Nanobody variants against a bacterial NIL domain-containing protein

A tryptophan in an alanine-rich helix marked the site examined on the target, a bacterial NIL domain-containing protein. The binder was a nanobody (VHH). All structures and effects on binding described here were computed, and are plausible estimates rather than measurements.

Target sequence: MTNARFHLTFPEHLISEPVIHRVGKDFGLVTNIRRANIEERHGWVILEVDGTDEAIAAAAAWLASQGVQVDRLEA

Starting nanobody: EVQLVESGGGLVQPGGSLTLSCAASGFVPNLVFEAWYRQAPGKKRELVAYILSSGDTMYMDSVKGRFTISRDNAKNSVYLQMNSLRAEDTAVYYCAKFSLSPTGDEFTGTAYWGQGTLVTVSS

In silico complex, binder last:
Amino acid sequence: MTNARFHLTFPEHLISEPVIHRVGKDFGLVTNIRRANIEERHGWVILEVDGTDEAIAAAAAWLASQGVQVDRLEA
Amino acid sequence: EVQLVESGGGLVQPGGSLTLSCAASGFVPNLVFEAWYRQAPGKKRELVAYILSSGDTMYMDSVKGRFTISRDNAKNSVYLQMNSLRAEDTAVYYCAKFSLSPTGDEFTGTAYWGQGTLVTVSS
């Protein structure tokens, strides 16, 4: 089990979508929102996830494919 | 450009079985996982199952024990064996491949989608 921390930047069309719920549900990850700033047309979160390295990579690939800017943070 | 083509859909009675196939025309660089999604009329596309590059698999709860995802690398193909089909399994089924490349601190990801194959489960 690995803990990882990401800065996720959401494009406007994803602001109202349950993206973080899908990350947790679809990839079997425990998600924790550490910080967030959600505005009408712009949003970002600091998301902490716990899971296997492969599931974390799969979630990151999915997020990036949706147009989320995914940056991995160091502890 | 990689093309994904699904086949094997059709009309089947409840309790029946189908095998879906997804053939790829080439290899996806930096492939992370391969998946089956489905979209029922009037609903959002949802994940059904995935297989990681390690071979590990995951299934949505409603299909566990009934569906099996598998991969044949020699044929560059992914399969979905669907057993004990129910009316709620009626949907267009899509195969997908997902890549991820790190570039500095940012990840670049691409999803490759097939055109879909219709599965109808009806009496």

Residues were numbered sequentially along each chain, not by an antibody scheme. At the start, binder V32 and F33 in CDR1, Y50 and L52 in CDR2, and F98 and L100 in CDR3 covered a helical face comprising target F27, E54, A57, A58, A60, A61, W62 and S65. Binder D105 and F107 made backbone hydrogen bonds with R72 and V70 on a target strand. In the framework, K44 formed a salt bridge with target E17, and L47 rested on target D26.

The first step combined two CDR3 mutations, L100->Y and E106->L. L100 had packed against target A60 and A61, while E106 lay against target Q69, near the like charge of D71. Predicted affinity fell, and the starting design was retained. The variant could not be placed reliably on the target, and the effects of the two mutations could not be separated.

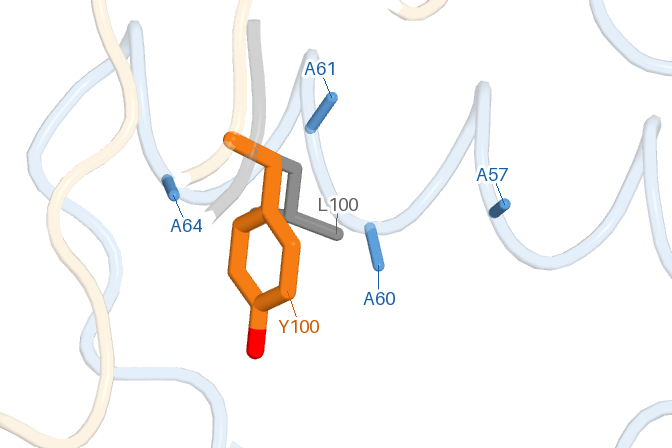
Binder L100->Y, with the old side chain in gray, the new one in orange, and target A57, A60, A61 and A64 in blue. Here and below, any dashes link polar atoms that lie close in one sampled model; the text follows the consensus of the predictions, so the two can differ.

Step 2 made F107->L in CDR3, where the phenylalanine had lain against target V70 and R72. The modelled interaction got stronger, and this became the best design so far. Leucine kept the backbone hydrogen bond and packing with V70 and met target F6 in place of R72, while binder L100 gained contact with target A57. A smaller, more flexible hydrophobic side chain probably fitted this spot better than a rigid ring.

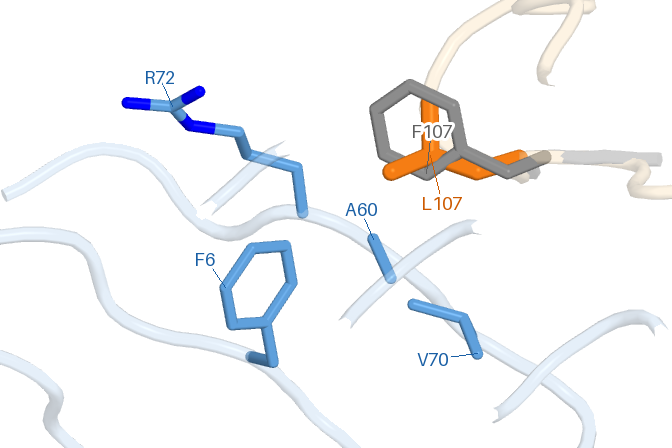
Binder F107->L with target F6, A60, V70 and R72.

In step 3, L52->V shortened a CDR2 side chain that touched target E54. Computed binding was essentially unchanged, and leucine stayed. Valine still reached E54, suggesting that the extra length mattered little, although binder L100 lost contact with target A57 and binder L107 with target F6.

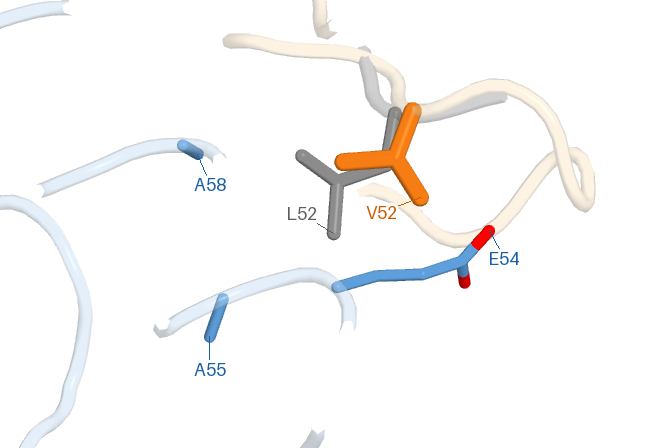
Binder L52->V beside target E54, A55 and A58.

Step 4 introduced A111->N at a CDR3 position that only grazed target S65. Predicted affinity fell sharply, and the mutation was dropped. No dependable bound structure was obtained. The larger, polar side chain may have lacked room, but there were no contacts to confirm this.

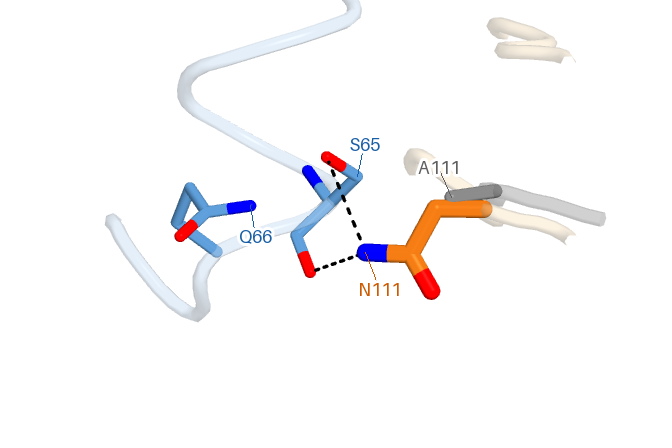
Binder A111->N near target S65 and Q66.

Step 5, G109->A, added a methyl group to a CDR3 glycine in faint contact with target A61, A64 and S65. The variant was far inferior by the score and was set aside. Alanine packed against all three residues, so closer contact brought no benefit. The loop may have needed to lie flat against the helix, or to adopt a backbone shape that favors glycine.

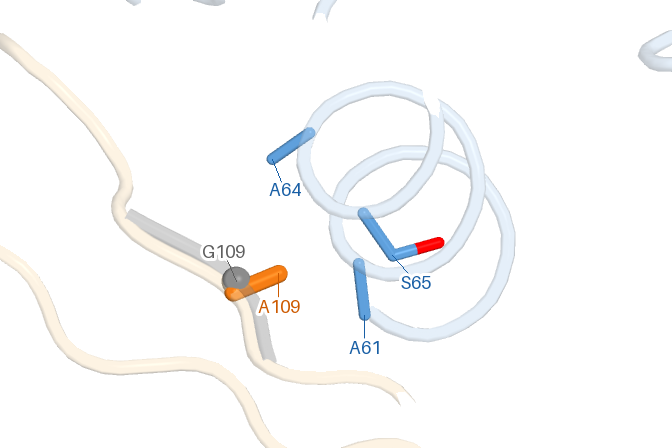
Binder G109->A facing target A61, A64 and S65.

In step 6, E106->R reversed the charge of a CDR3 residue lying close to the acidic target D71. Computed binding went up, and the mutation was carried forward with L107. Arginine packed against target Q69 and D71 and formed a salt bridge with the latter, while binder S53 gained a backbone hydrogen bond to target E54. Replacing repulsion with attraction was the likely cause.

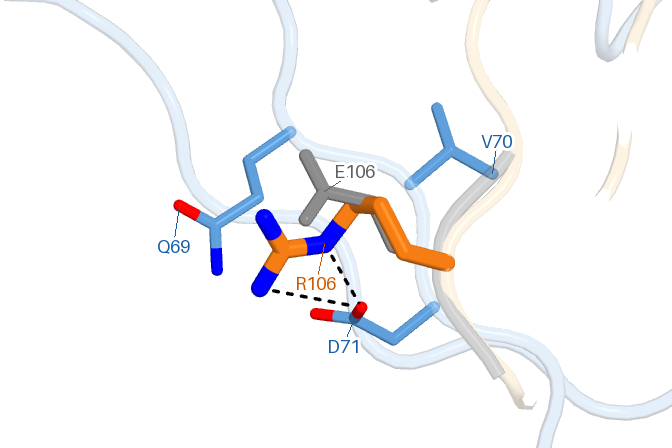
Binder E106->R with target Q69, V70 and D71.

Step 7 paired F33->V with R106->Q. In the best design so far, F33 contacted target F27, A58 and W62, and R106 lay on target Q69 and paired with D71. The modelled interaction became much weaker, and neither mutation was kept. The bound arrangement was uncertain. Loss of the aromatic packing, the salt bridge or both could have been responsible.

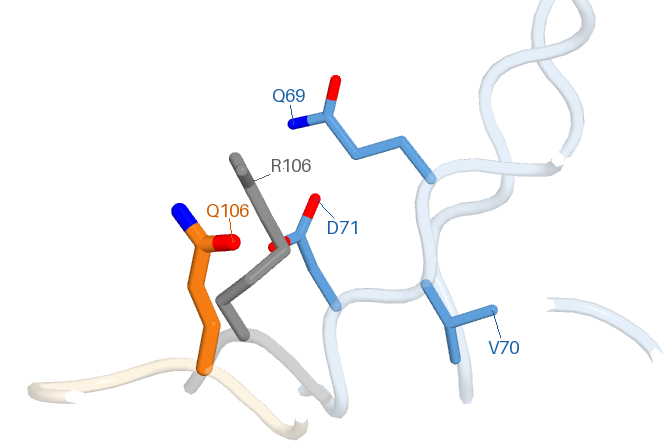
Binder R106->Q with target Q69, V70 and D71.

Step 8 made S54->K in CDR2, where the serine had formed both a backbone and a side-chain hydrogen bond to target E54. Predicted affinity held level, so serine remained. Lysine kept the backbone bond and rested against E54 without a salt bridge, and the bond from binder S53 disappeared. The new packing may have roughly offset the lost hydrogen bonds.

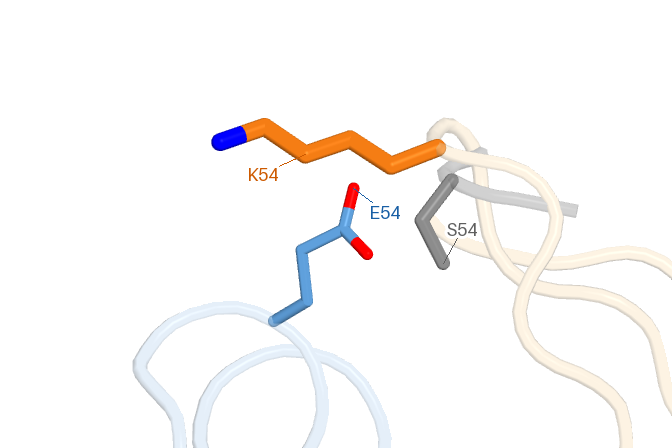
Binder S54->K next to target E54.

Step 9 combined M58->R in CDR2 with D105->I in CDR3. M58 had touched target D26, and D105 had been bonded backbone to backbone with target R72. Predicted affinity rose, and both mutations entered the best design so far. R58 hydrogen-bonded to the backbone of target K25 and D26 and lay against F27, while I105 kept the bond to R72 and added packing on target D71. Binder Y50 and S53 lost hydrogen bonds to target D26 and E54, respectively, and L107 lost contact with target F6. The gain could have come from the arginine's new bonds, from replacing an acid near D71 with a nonpolar group, or from both.

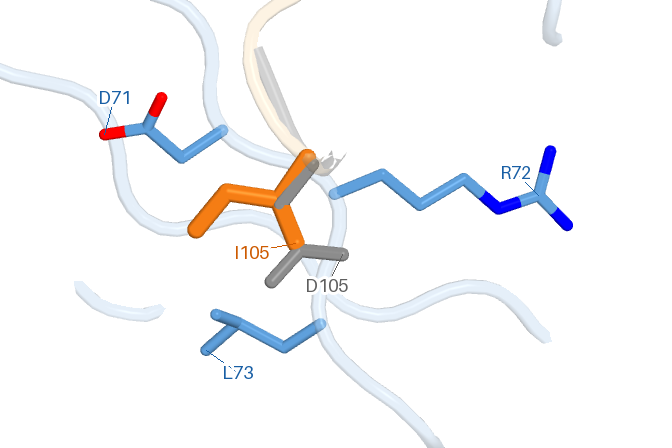
Binder D105->I alongside target D71, R72 and L73.

Step 10 changed adjacent CDR1 residues through V32->I and F33->R. V32 had sat on target A57, A58 and A61, and F33 on target F27 and A58. Computed binding went down steeply, and the pair was rejected. I32 no longer reached A61, R33 kept the phenylalanine's partners, and binder R58 gained packing on target D26. Placing a charge in a nonpolar patch was a plausible cost, though this step alone could not show it.

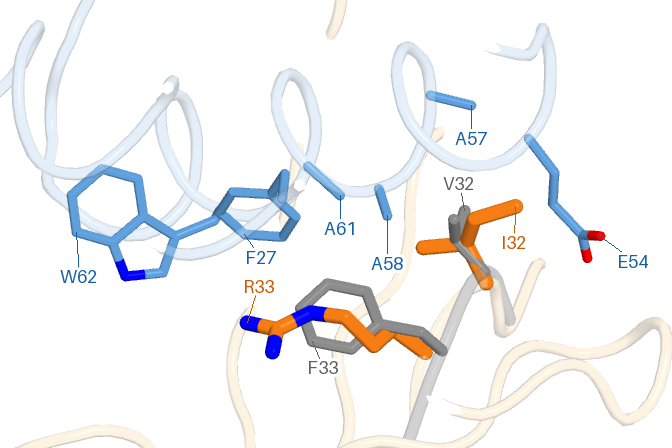
Binder V32->I and F33->R among target F27, E54, A57, A58, A61 and W62.

Step 11 applied V32->I alone to the valine lying over target A57, A58 and A61. The variant was about equal by the score and was not adopted. Isoleucine touched the same alanines, while binder R58 gained packing on target D26 and binder L100 lost target A57. Tolerance of the extra carbon pointed to F33->R as the main source of the loss in step 10.

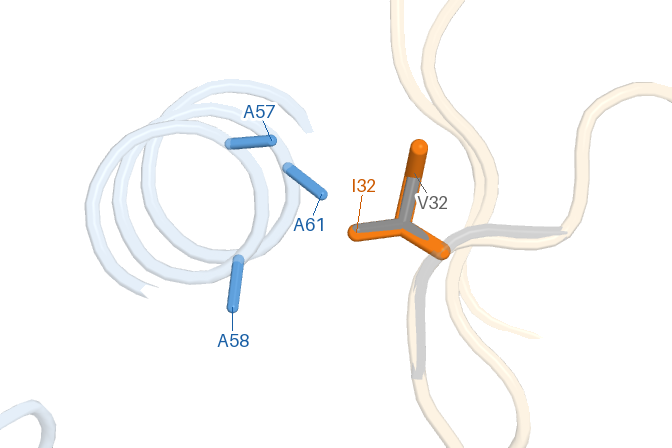
Binder V32->I over target A57, A58 and A61.

In step 12, L52->P replaced the CDR2 leucine resting on target E54. The modelled interaction was about as strong as before, and leucine was retained. Proline also touched E54. Binder Y50, R58 and L107 gained packing on target A58, D26 and R72, respectively, and L100 lost target A57. As with valine, a compact nonpolar residue appeared sufficient here.

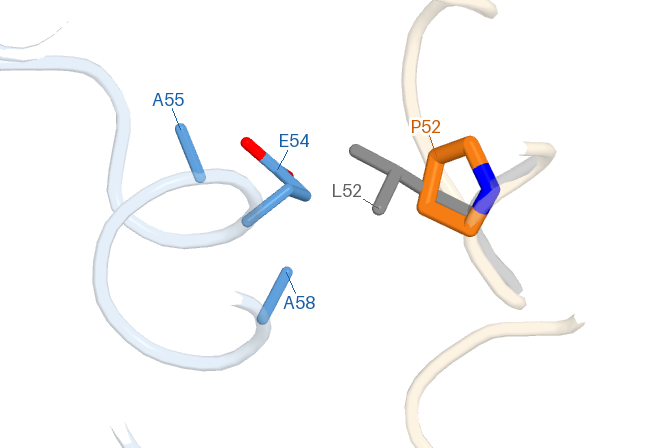
Binder L52->P beside target E54, A55 and A58.

Step 13 tested G109->A in the design now carrying R58, I105 and R106, where the glycine brushed target A64 and S65. Predicted affinity fell, though less steeply than in step 5, and glycine stayed. Alanine again pressed on target A61, A64 and S65. Binder S54 gained packing on target E54, but V32 lost target A58 and A61, suggesting that the methyl group shifted the nanobody on the helix.

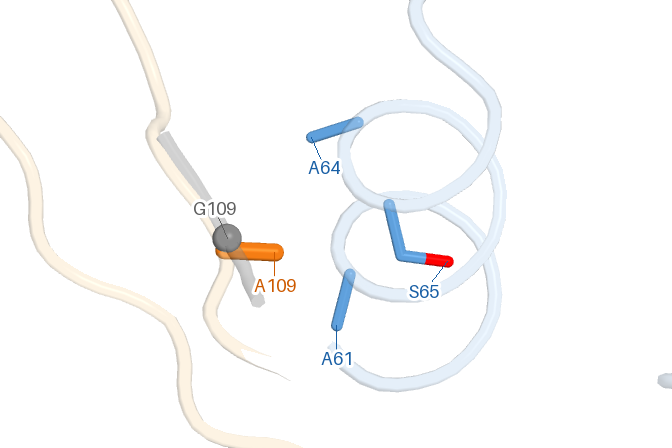
Binder G109->A with target A61, A64 and S65.

Step 14 made D56->S at a CDR2 position with no consistent target contact. Computed binding hardly moved, and the mutation was not kept. Serine skimmed target E54, and binder R58 gained packing on target D26. Position 56 was probably too peripheral for its charge to matter much.

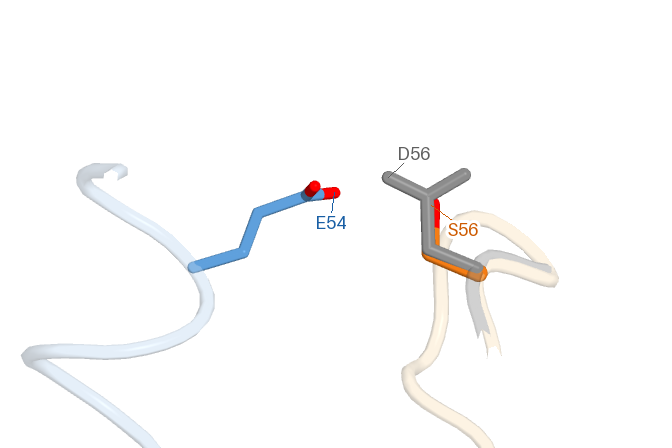
Binder D56->S near target E54.

In step 15, P102->Q replaced a CDR3 proline that had no stable partner on the target. The mutation was expected neither to help nor to hurt, and proline remained. Glutamine made only glancing contact with target R72, consistent with a position at the rim of the interface, and binder L107 regained target F6.

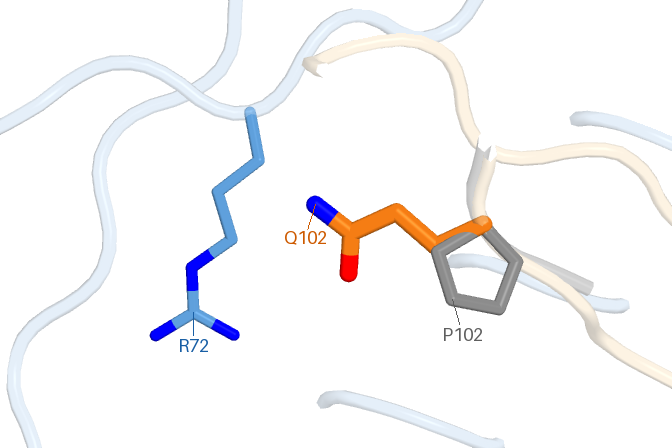
Binder P102->Q near target R72.

Step 16 joined R106->V with G109->F. R106 had packed against target Q69 and formed the salt bridge with D71, while G109 lightly touched target A64 and S65. The modelled interaction got far weaker, and both mutations were discarded. No reliable placement emerged. A ring at position 109 probably crowded the helix, given the alanine results, but the lost salt bridge may also have contributed.

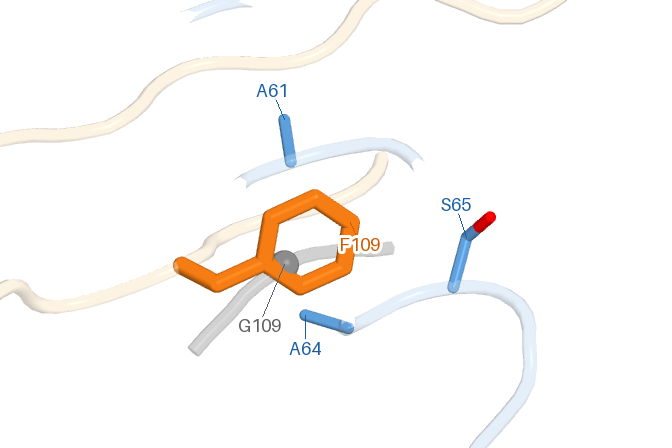
Binder G109->F facing target A61, A64 and S65.

Step 17 combined S101->E and P102->Q, at CDR3 positions that both lacked persistent target contacts. Predicted affinity stayed about the same, and the best design so far was unchanged. E101 found no steady partner, Q102 grazed target R72, and binder L107 again picked up target F6. Both mutated side chains probably faced mostly toward solvent.

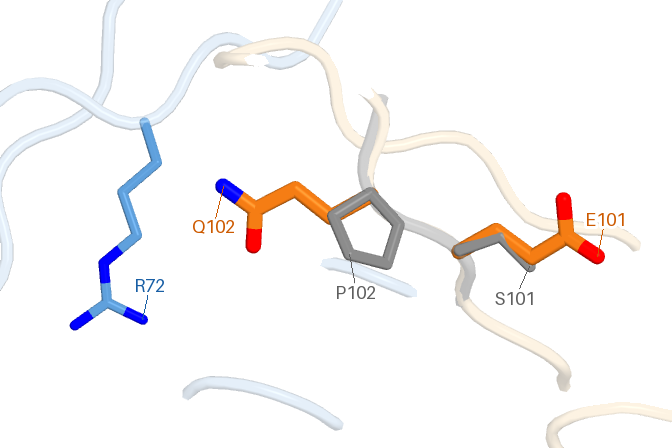
Binder S101->E and P102->Q with target R72.

The best design overall came from step 9 and carried M58->R, D105->I, E106->R and F107->L. It was far superior to the starting nanobody by the score, and its interface was predicted with confidence.

Final nanobody: EVQLVESGGGLVQPGGSLTLSCAASGFVPNLVFEAWYRQAPGKKRELVAYILSSGDTRYMDSVKGRFTISRDNAKNSVYLQMNSLRAEDTAVYYCAKFSLSPTGIRLTGTAYWGQGTLVTVSS

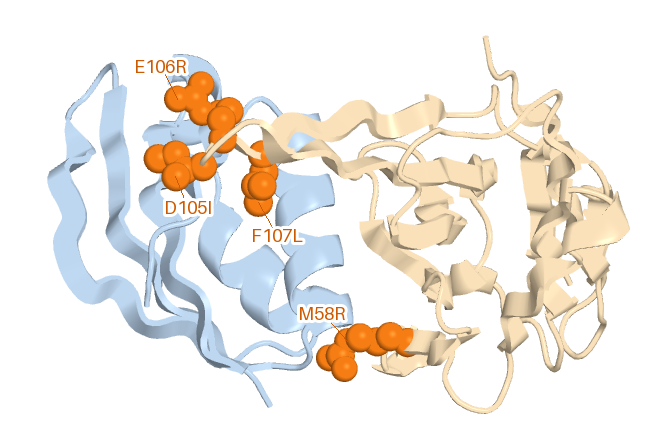
The whole final complex, with the target in pale blue, the binder in pale orange, and side chains that differ from the start as orange spheres.

Taken together, the predictions favored nonpolar cover for the target's helical face: valine or isoleucine at binder position 32 and phenylalanine at 33, alongside Y50, F98 and L100, whose individual contributions were not tested. Along the target strand, they favored backbone pairing from binder positions 105 and 107, leucine over phenylalanine at 107, and arginine at 106 opposite target D71. Arginine at binder position 58, reaching the backbone of target K25 and D26, and isoleucine at 105 were favored as a pair. Binder positions 52, 54, 56, 101 and 102 tolerated the changes tried without benefit. In the binder, the predictions argued against an acid at 106, arginine at 33, asparagine in place of the small A111, and anything larger than glycine at 109.